Nanobody variants against a Streptococcaceae DUF3173 family protein

The target is a DUF3173 family protein from Streptococcaceae, possibly a single domain of it: MIILVDKNDLMQLTGYSKTQSQNLIRRAKEKLVLEGLDWYKNKAIGRVPILAVEEILGYPIRNDTIEDVEKVG

The starting nanobody, numbered sequentially rather than by an antibody scheme: QVQLQESGGGLVQAGGSLRLSCKASGITGGILRMTWYRQAPGKERELVALIIDDDFIITVDSVKGRFTISRDNVQNTVYLEMNNLKPEDTAVYYCNALERRTFREYWGQGTQVTVSS

Co-folded model of the target and the binder:
């Protein structure tokens, strides 16, 4: 199961600013493209797997893989 | 060859200060994220502080107000200023870097910080 987050979800989960959350989304998309997921080259895509964001951060931002993201998004 | 070299660890009395440095060499694409983790004996490695780009800083609550992370992009060096040190800060401190554009992750060997009472 893959949990997807956009910038607003990240702001709610983390308390980070809009600009910081947008940066995380952009960096996660860049990494996913490097991994071969060319779909993420599309600039209109605003949601990424939370695990990709966590890879950019280097630490988990959730306690569980599935439940809490839907409440914020 | 990419290397992260940590320095500045050592033995210090409680209430004292240390400044850790981590110099990254061989990274030509720039550094997206620099991170300090620590691991005390018998415990899991934990985040201490990180900096993404120049202005996205996270410091964990247990060291907030006492530890400050900063970076020097010209020298590809990250610093951890540790003030008002406590015995519970005793750990091996690890530097980690995430390379811009390639997203390769690199780890230092760790530097021991020991805070005596």

All structures and changes in binding described here are computed predictions, with nothing measured at the bench.

Variant 1 makes the change F103N in the binder's CDR3, where Phe103 rests against target Glu30, Lys31, Leu34 and Ile56. Computed binding goes down, and the starting design remains the parent sequence. No reliable bound position emerges, but a small polar amide is probably a poor substitute for a ring covering this helical surface.

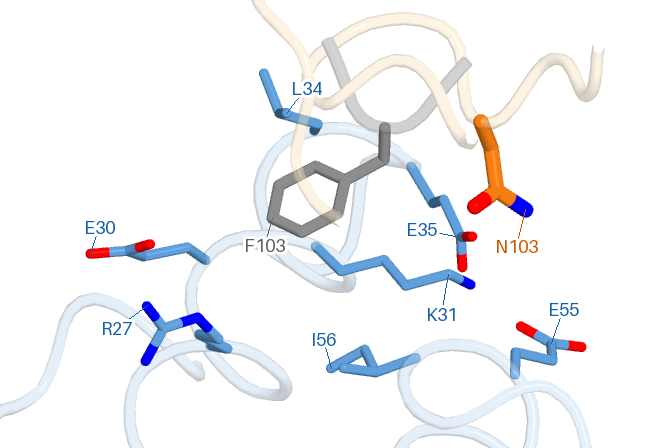
F103N beside target Glu30, Lys31, Leu34 and Ile56, with the old side chain in gray, the new one in orange and target residues in blue. Each close-up shows one of several predicted models, with close polar atoms joined by dashes; only those that persist from model to model count as bonds in the text.

Variant 2 combines I52L and I58F in CDR2 with T102Q in CDR3. Binder Ile52 grazes target Leu24, Ile56 and Leu57, binder Ile58 lies against target Tyr16 and Tyr59, and binder Thr102 just reaches target Leu34. The variant is predicted to bind more tightly and becomes the parent sequence.

The new Phe58 sits on target Tyr59, while binder Leu52 and Gln102 make only glancing contacts. Binder Leu32 now meets target Ile56, and binder Arg33 and Leu50 meet target Gly58. Framework Tyr37 and Leu47 lose their contacts, and Arg33 gives up its hydrogen bond to the target Leu57 backbone. Pairing two aromatic rings may help, though this comparison cannot separate the three changes.

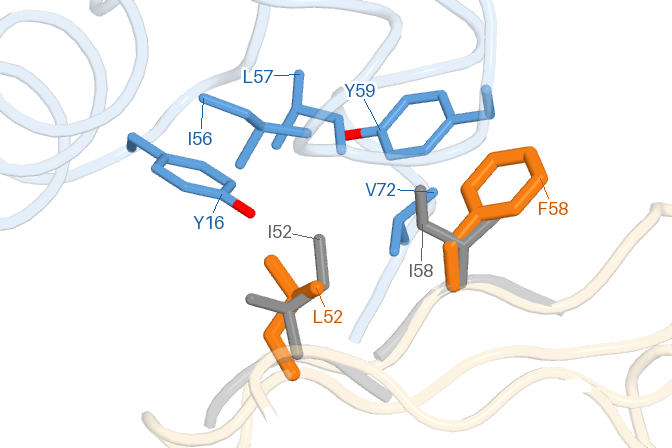
I52L and I58F near target Tyr16, Ile56, Leu57 and Tyr59, with the old binder overlaid on the new pose.

Variant 3 carries F58T, replacing the binder ring that lies on target Tyr59. The change is predicted to be very harmful and is dropped. The complex is too uncertain to read, but threonine is likely too short and polar to cover the tyrosine.

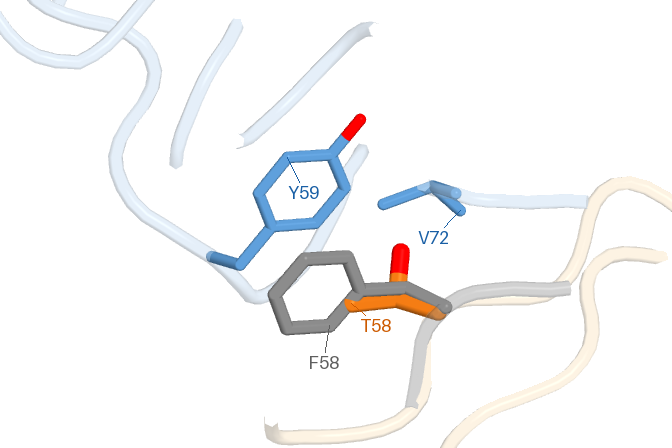
F58T near target Tyr59 and Val72, overlaid on the parent's pose.

Variant 4 joins F58T with L32F in CDR1 and D54E in CDR2. In the parent, binder Phe58 contacts target Tyr59, binder Leu32 contacts target Arg27 and Ile56, and binder Asp54 brushes target Gln20. Computed binding falls sharply, and no dependable pose is found. F58T is damaging enough alone that little can be learned about the other two changes.

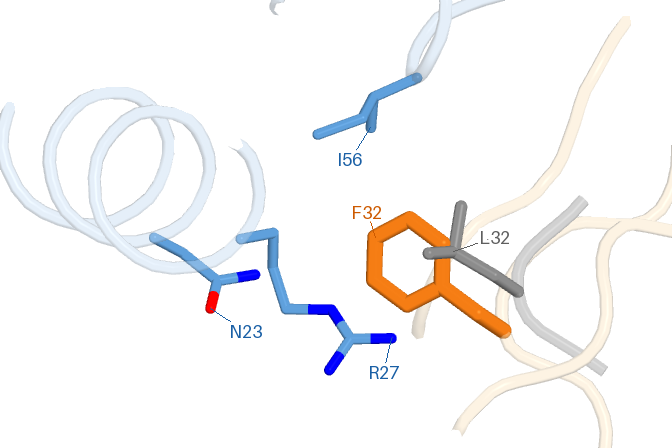
L32F with target Asn23, Arg27 and Ile56.

Variant 5 has the single change L32Y, at the CDR1 leucine that leans on target Arg27 and Ile56. It is predicted to bind much more weakly, so leucine stays. There is no trustworthy structure to inspect, though a rigid, bulky phenol may fit this spot less well than a leucine does.

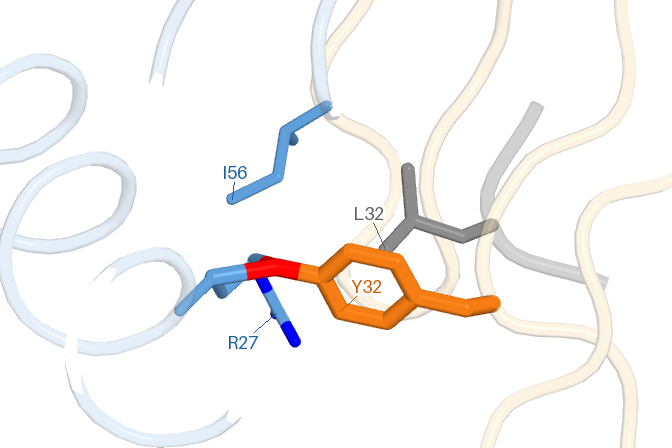
L32Y with target Arg27 and Ile56.

Variant 6 makes R33N, D53N and Q102V. Arg33 in CDR1 hydrogen-bonds to the backbone of target Glu55 and Ile56 and lies along target Leu57 and Gly58. Asp53 in CDR2 forms a salt bridge with target Arg27, and binder Gln102 skims target Leu34. Together the changes are predicted to be very harmful, and the binder's placement becomes uncertain. Asparagine has neither arginine's reach nor aspartate's charge, so the loss of either polar anchor could be responsible.

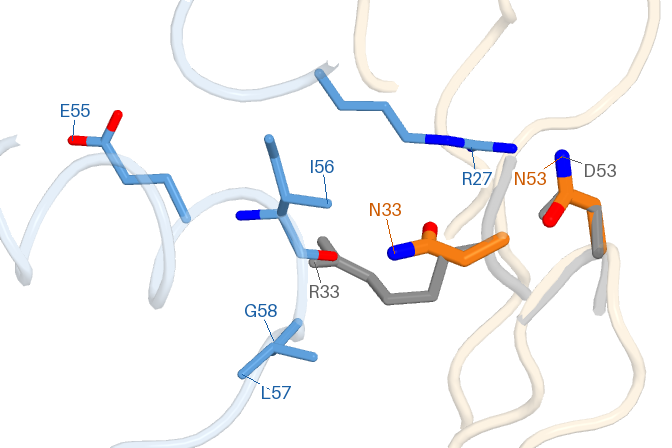
R33N and D53N near target Arg27 and Glu55 through Gly58, overlaid on the parent's pose.

Variant 7 changes each CDR, with L32I, F56R and R101G. Binder Leu32 touches target Arg27 and Ile56, binder Phe56 touches target Tyr16 and Tyr59, and binder Arg101 only grazes target Leu34. Computed binding drops steeply, and the parent sequence is kept. No convincing complex forms. Placing a charge against the tyrosines or shifting the branch point at position 32 might be costly, but neither is tested alone.

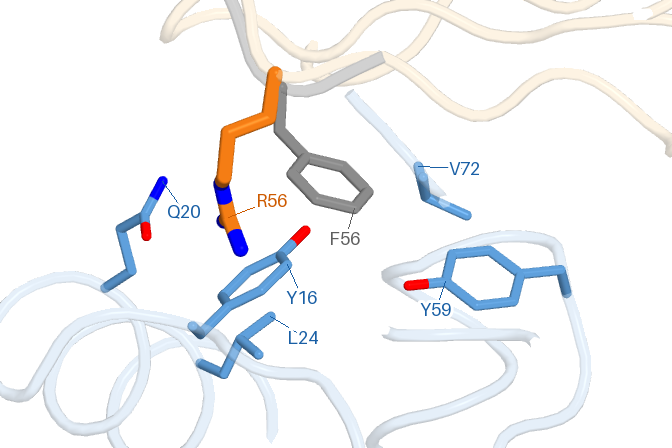
F56R near target Tyr16, Gln20, Leu24 and Tyr59, overlaid on the parent's pose.

Variant 8 is F56S, removing the CDR2 ring that lies against target Tyr16 and Tyr59. Computed binding goes up, and serine enters the parent sequence. Ser56 still touches target Tyr16, while new hydrogen bonds link binder Asp54 to target Asn23 and the binder Ile57 backbone to target Tyr16. The smaller side chain probably lets the loop settle where its neighbors can make these bonds.

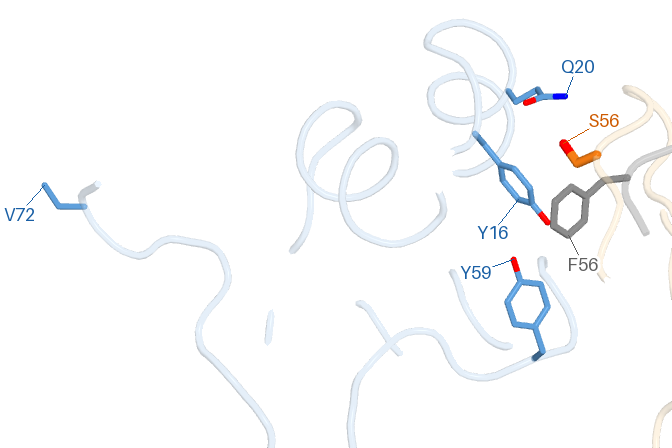
F56S with target Tyr16, Gln20 and Tyr59.

Variant 9 brings together S56D, F58L and F103R. Binder Ser56 contacts target Tyr16, binder Phe58 contacts target Tyr59, and binder Phe103 covers target Glu30, Lys31, Leu34 and Ile56. The set is predicted to bind far more weakly and is discarded. Its contacts cannot be assigned with confidence. Removing both rings is a plausible cause, consistent with variants 1 and 3, and the new charges may add to the cost.

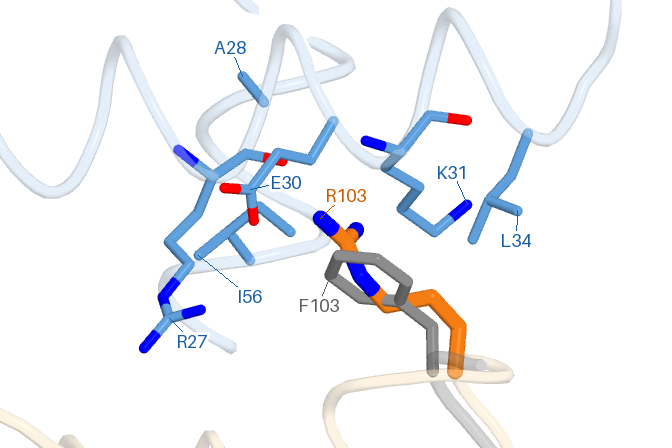
F103R near target Glu30, Lys31, Leu34 and Ile56, overlaid on the parent's pose.

Variant 10 alters CDR3 with E99D, R100G and Q102T. Binder Glu99 has no consistent partner, binder Arg100 presses against the equally positive target Arg27, and binder Gln102 brushes target Leu34. The combination is predicted to be helpful, and all three changes carry forward.

The Gly100 backbone now hydrogen-bonds to target Arg27. Binder Asp99 still lacks a stable contact, and the restored Thr102 stays at the fringe of target Leu34. Trading charge repulsion for a hydrogen bond is the likeliest explanation, although R100G is not isolated here.

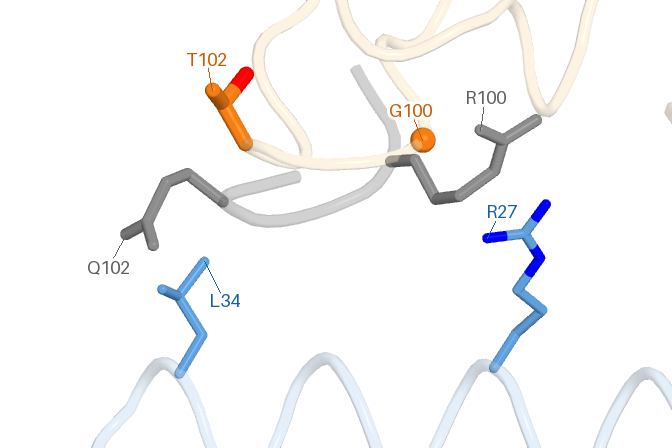
R100G and Q102T with target Arg27 and Leu34.

Variant 11 makes R33V, S56T and G100Q. Binder Arg33 holds the target stretch from Glu55 to Gly58, and binder Gly100 bonds to target Arg27. In this parent, binder Ser56 both touches target Tyr16 and hydrogen-bonds to target Gln20. Computed binding goes down a long way, leaving no well-defined pose. A valine side chain cannot donate the hydrogen bonds that Arg33 supplies, which makes R33V a suspect without clearing the other two.

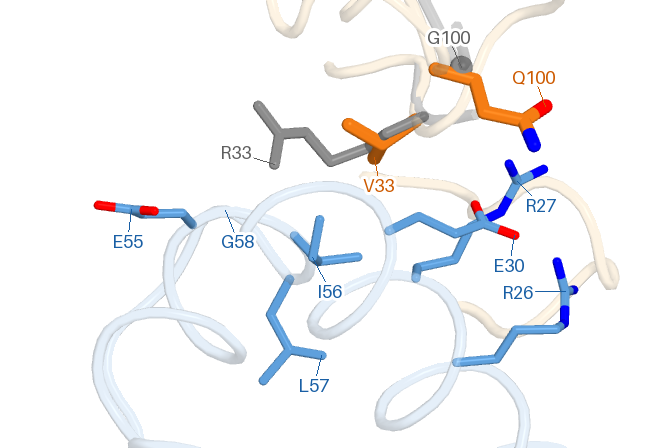
R33V and G100Q near target Arg27 and Glu55 through Gly58, overlaid on the parent's pose.

Variant 12, S56Q, lengthens the binder side chain that meets target Tyr16 and Gln20. Much weaker binding is predicted, and the change is not kept. The binder cannot be placed reliably. Glutamine may be too long for the site, or may carry its polar end into nonpolar surroundings.

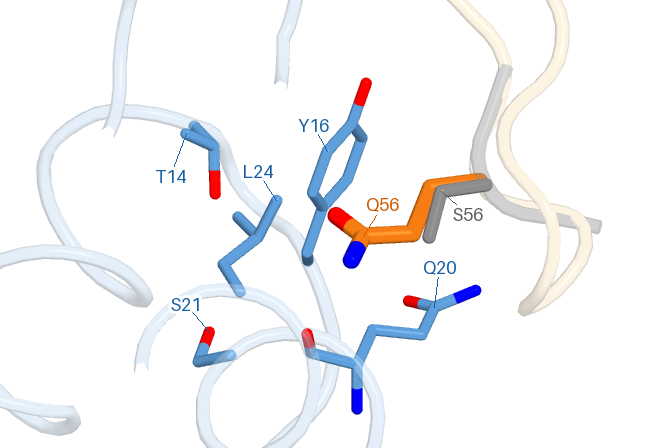
S56Q near target Tyr16, Gln20 and Leu24, overlaid on the parent's pose.

Variant 13, S56I, puts a branched hydrocarbon in place of the same serine beside target Tyr16 and Gln20. This variant is predicted to bind more tightly and becomes the parent sequence. Binder Ile56 nestles among target Tyr16, Gln20, Leu24 and Leu57. The serine's hydrogen bond goes, as does the one from the binder Ile57 backbone to target Tyr16, but the binder Asp54 backbone gains one to target Gln20. Isoleucine appears to fill a largely hydrophobic hollow that serine leaves partly empty.

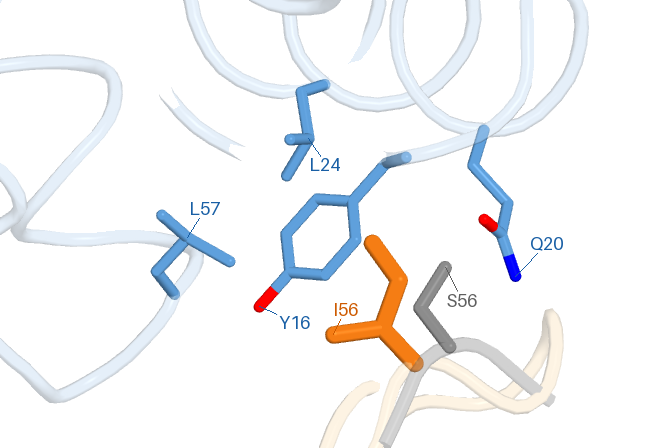
S56I with target Tyr16, Gln20, Leu24 and Leu57.

Variant 14, I56F, returns the starting residue to the binder position that now contacts target Tyr16, Gln20, Leu24 and Leu57. The change is predicted to be very harmful, so isoleucine stays. The ring lies against target Tyr16 and Tyr59 instead of entering the hollow. Binder Asp54 loses its hydrogen bonds to target Gln20 and Asn23, and binder Arg33 loses its packing against target Leu57. As variant 8 also suggests, phenylalanine seems too bulky to let this loop seat well.

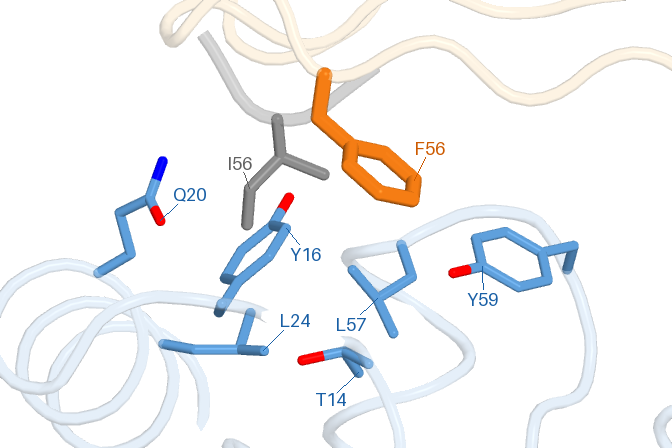
I56F with target Tyr16, Gln20, Leu24, Leu57 and Tyr59.

Variant 15 makes L50I, L52F and F58W in CDR2. Binder Leu50 rests on target Gly58, binder Leu52 lightly contacts target Leu24, Ile56 and Leu57, and binder Phe58 lies on target Tyr59. Computed binding falls heavily, and the set is dropped.

Binder Ile50 and Trp58 both meet target Tyr59, and binder Phe52 meets target Leu57. However, binder Asp54 loses its bonds to target Gln20 and Asn23, and binder Ile56 leaves target Leu24. The larger rings may lever the loop away from that helix, though no single change can be blamed.

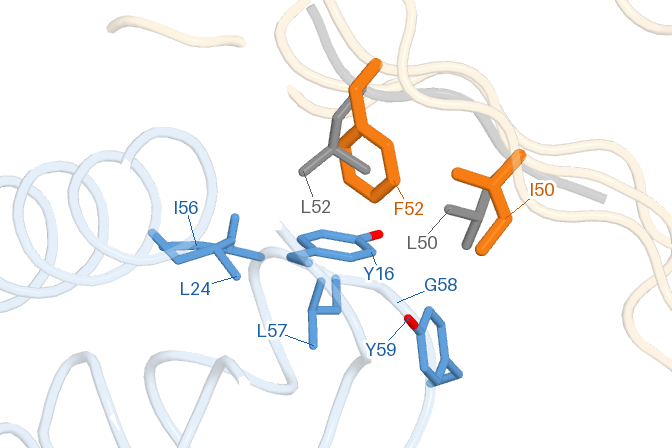
L50I and L52F with target Leu24, Ile56, Leu57, Gly58 and Tyr59.

Variant 16 applies L32Y to the current parent sequence, in which binder Leu32 still contacts target Arg27 and Ile56. It is predicted to bind much more weakly, as in variant 5. This time a pose is available, and the tyrosine touches the same target residues as the leucine, so the contacts do not explain the loss.

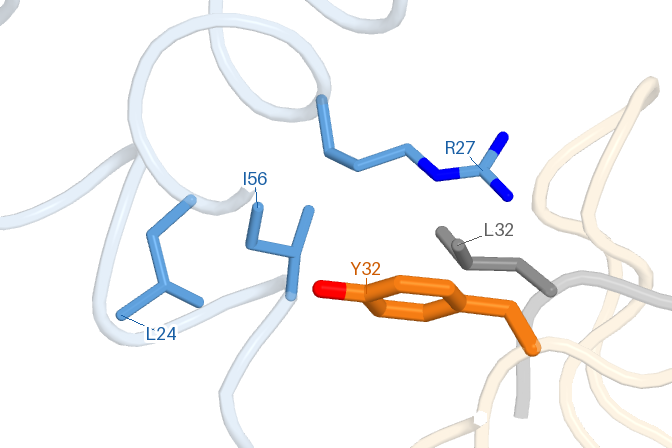
L32Y with target Leu24, Arg27 and Ile56.

Variant 17 is G100W, at the CDR3 glycine whose backbone hydrogen-bonds to target Arg27. Computed binding goes down, and glycine is retained. Trp100 lies against the arginine, but the hydrogen bond is gone. The added surface apparently does not repay that loss, and glycine's flexibility may be what allows the bond to form.

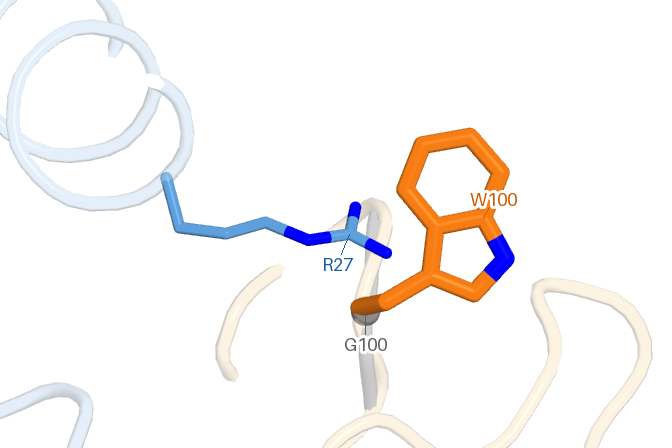
G100W with target Arg27.

Variant 18, L52I, restores the starting residue where binder Leu52 lightly touches target Leu24, Ile56 and Leu57. The change is predicted to be harmful and is not adopted. Ile52 presses more firmly on target Leu57, but binder Ile56 loses its own contact there. Binder Asp54 also loses its hydrogen bonds to target Gln20 and Asn23, while the binder Asp55 backbone picks up Gln20. Branching close to the backbone probably nudges the loop out of its better arrangement.

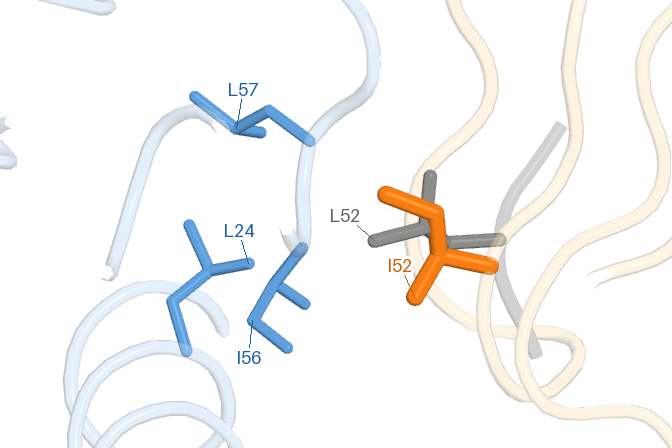
L52I with target Leu24, Ile56 and Leu57.

The best design overall is variant 13, which differs from the start by I52L, F56I, I58F, E99D and R100G. Its interface is modelled with confidence, and it is predicted to bind far more tightly than the starting nanobody.

Its sequence: QVQLQESGGGLVQAGGSLRLSCKASGITGGILRMTWYRQAPGKERELVALILDDDIIFTVDSVKGRFTISRDNVQNTVYLEMNNLKPEDTAVYYCNALDGRTFREYWGQGTQVTVSS

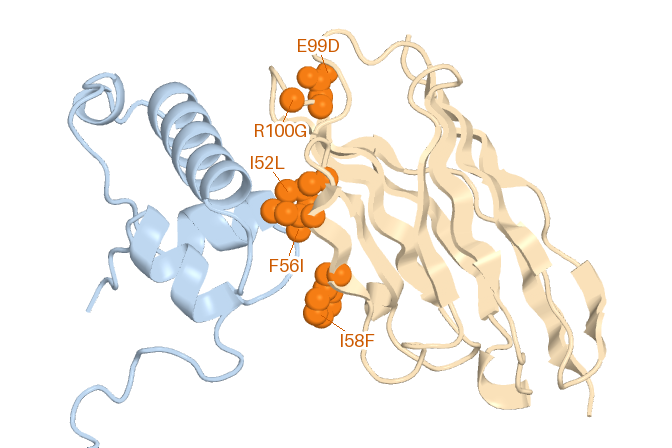
The whole final complex, with the target in pale blue, the binder in pale orange and the side chains that differ from the start as orange spheres.

Against this target, the predictions favor carefully sized hydrophobic side chains in CDR2. Isoleucine does best at binder position 56, among target Tyr16, Gln20, Leu24 and Leu57, with leucine beside it at binder position 52. Binder Phe58 covers target Tyr59, and binder Leu50 covers target Gly58. In the other loops, the predictions favor Leu32 against target Arg27 and Ile56, and Phe103 against target Glu30, Lys31 and Ile56.

The favored polar contacts run from binder Arg33 to the backbone of target Glu55 and Ile56, from binder Asp54 to target Gln20 and Asn23, and from binder Asp53 and the Gly100 backbone to target Arg27. The case for Arg33, Asp53 and Asp54 rests on modelled contacts and combined changes, so it is less direct.

On the binder, the predictions argue against tyrosine at 32, phenylalanine or glutamine at 56, small polar replacements for the rings at 58 and 103, and tryptophan or, probably, a positive charge at 100. They also discourage gaining local packing at the expense of the hydrogen bonds that hold CDR2 against the target helix.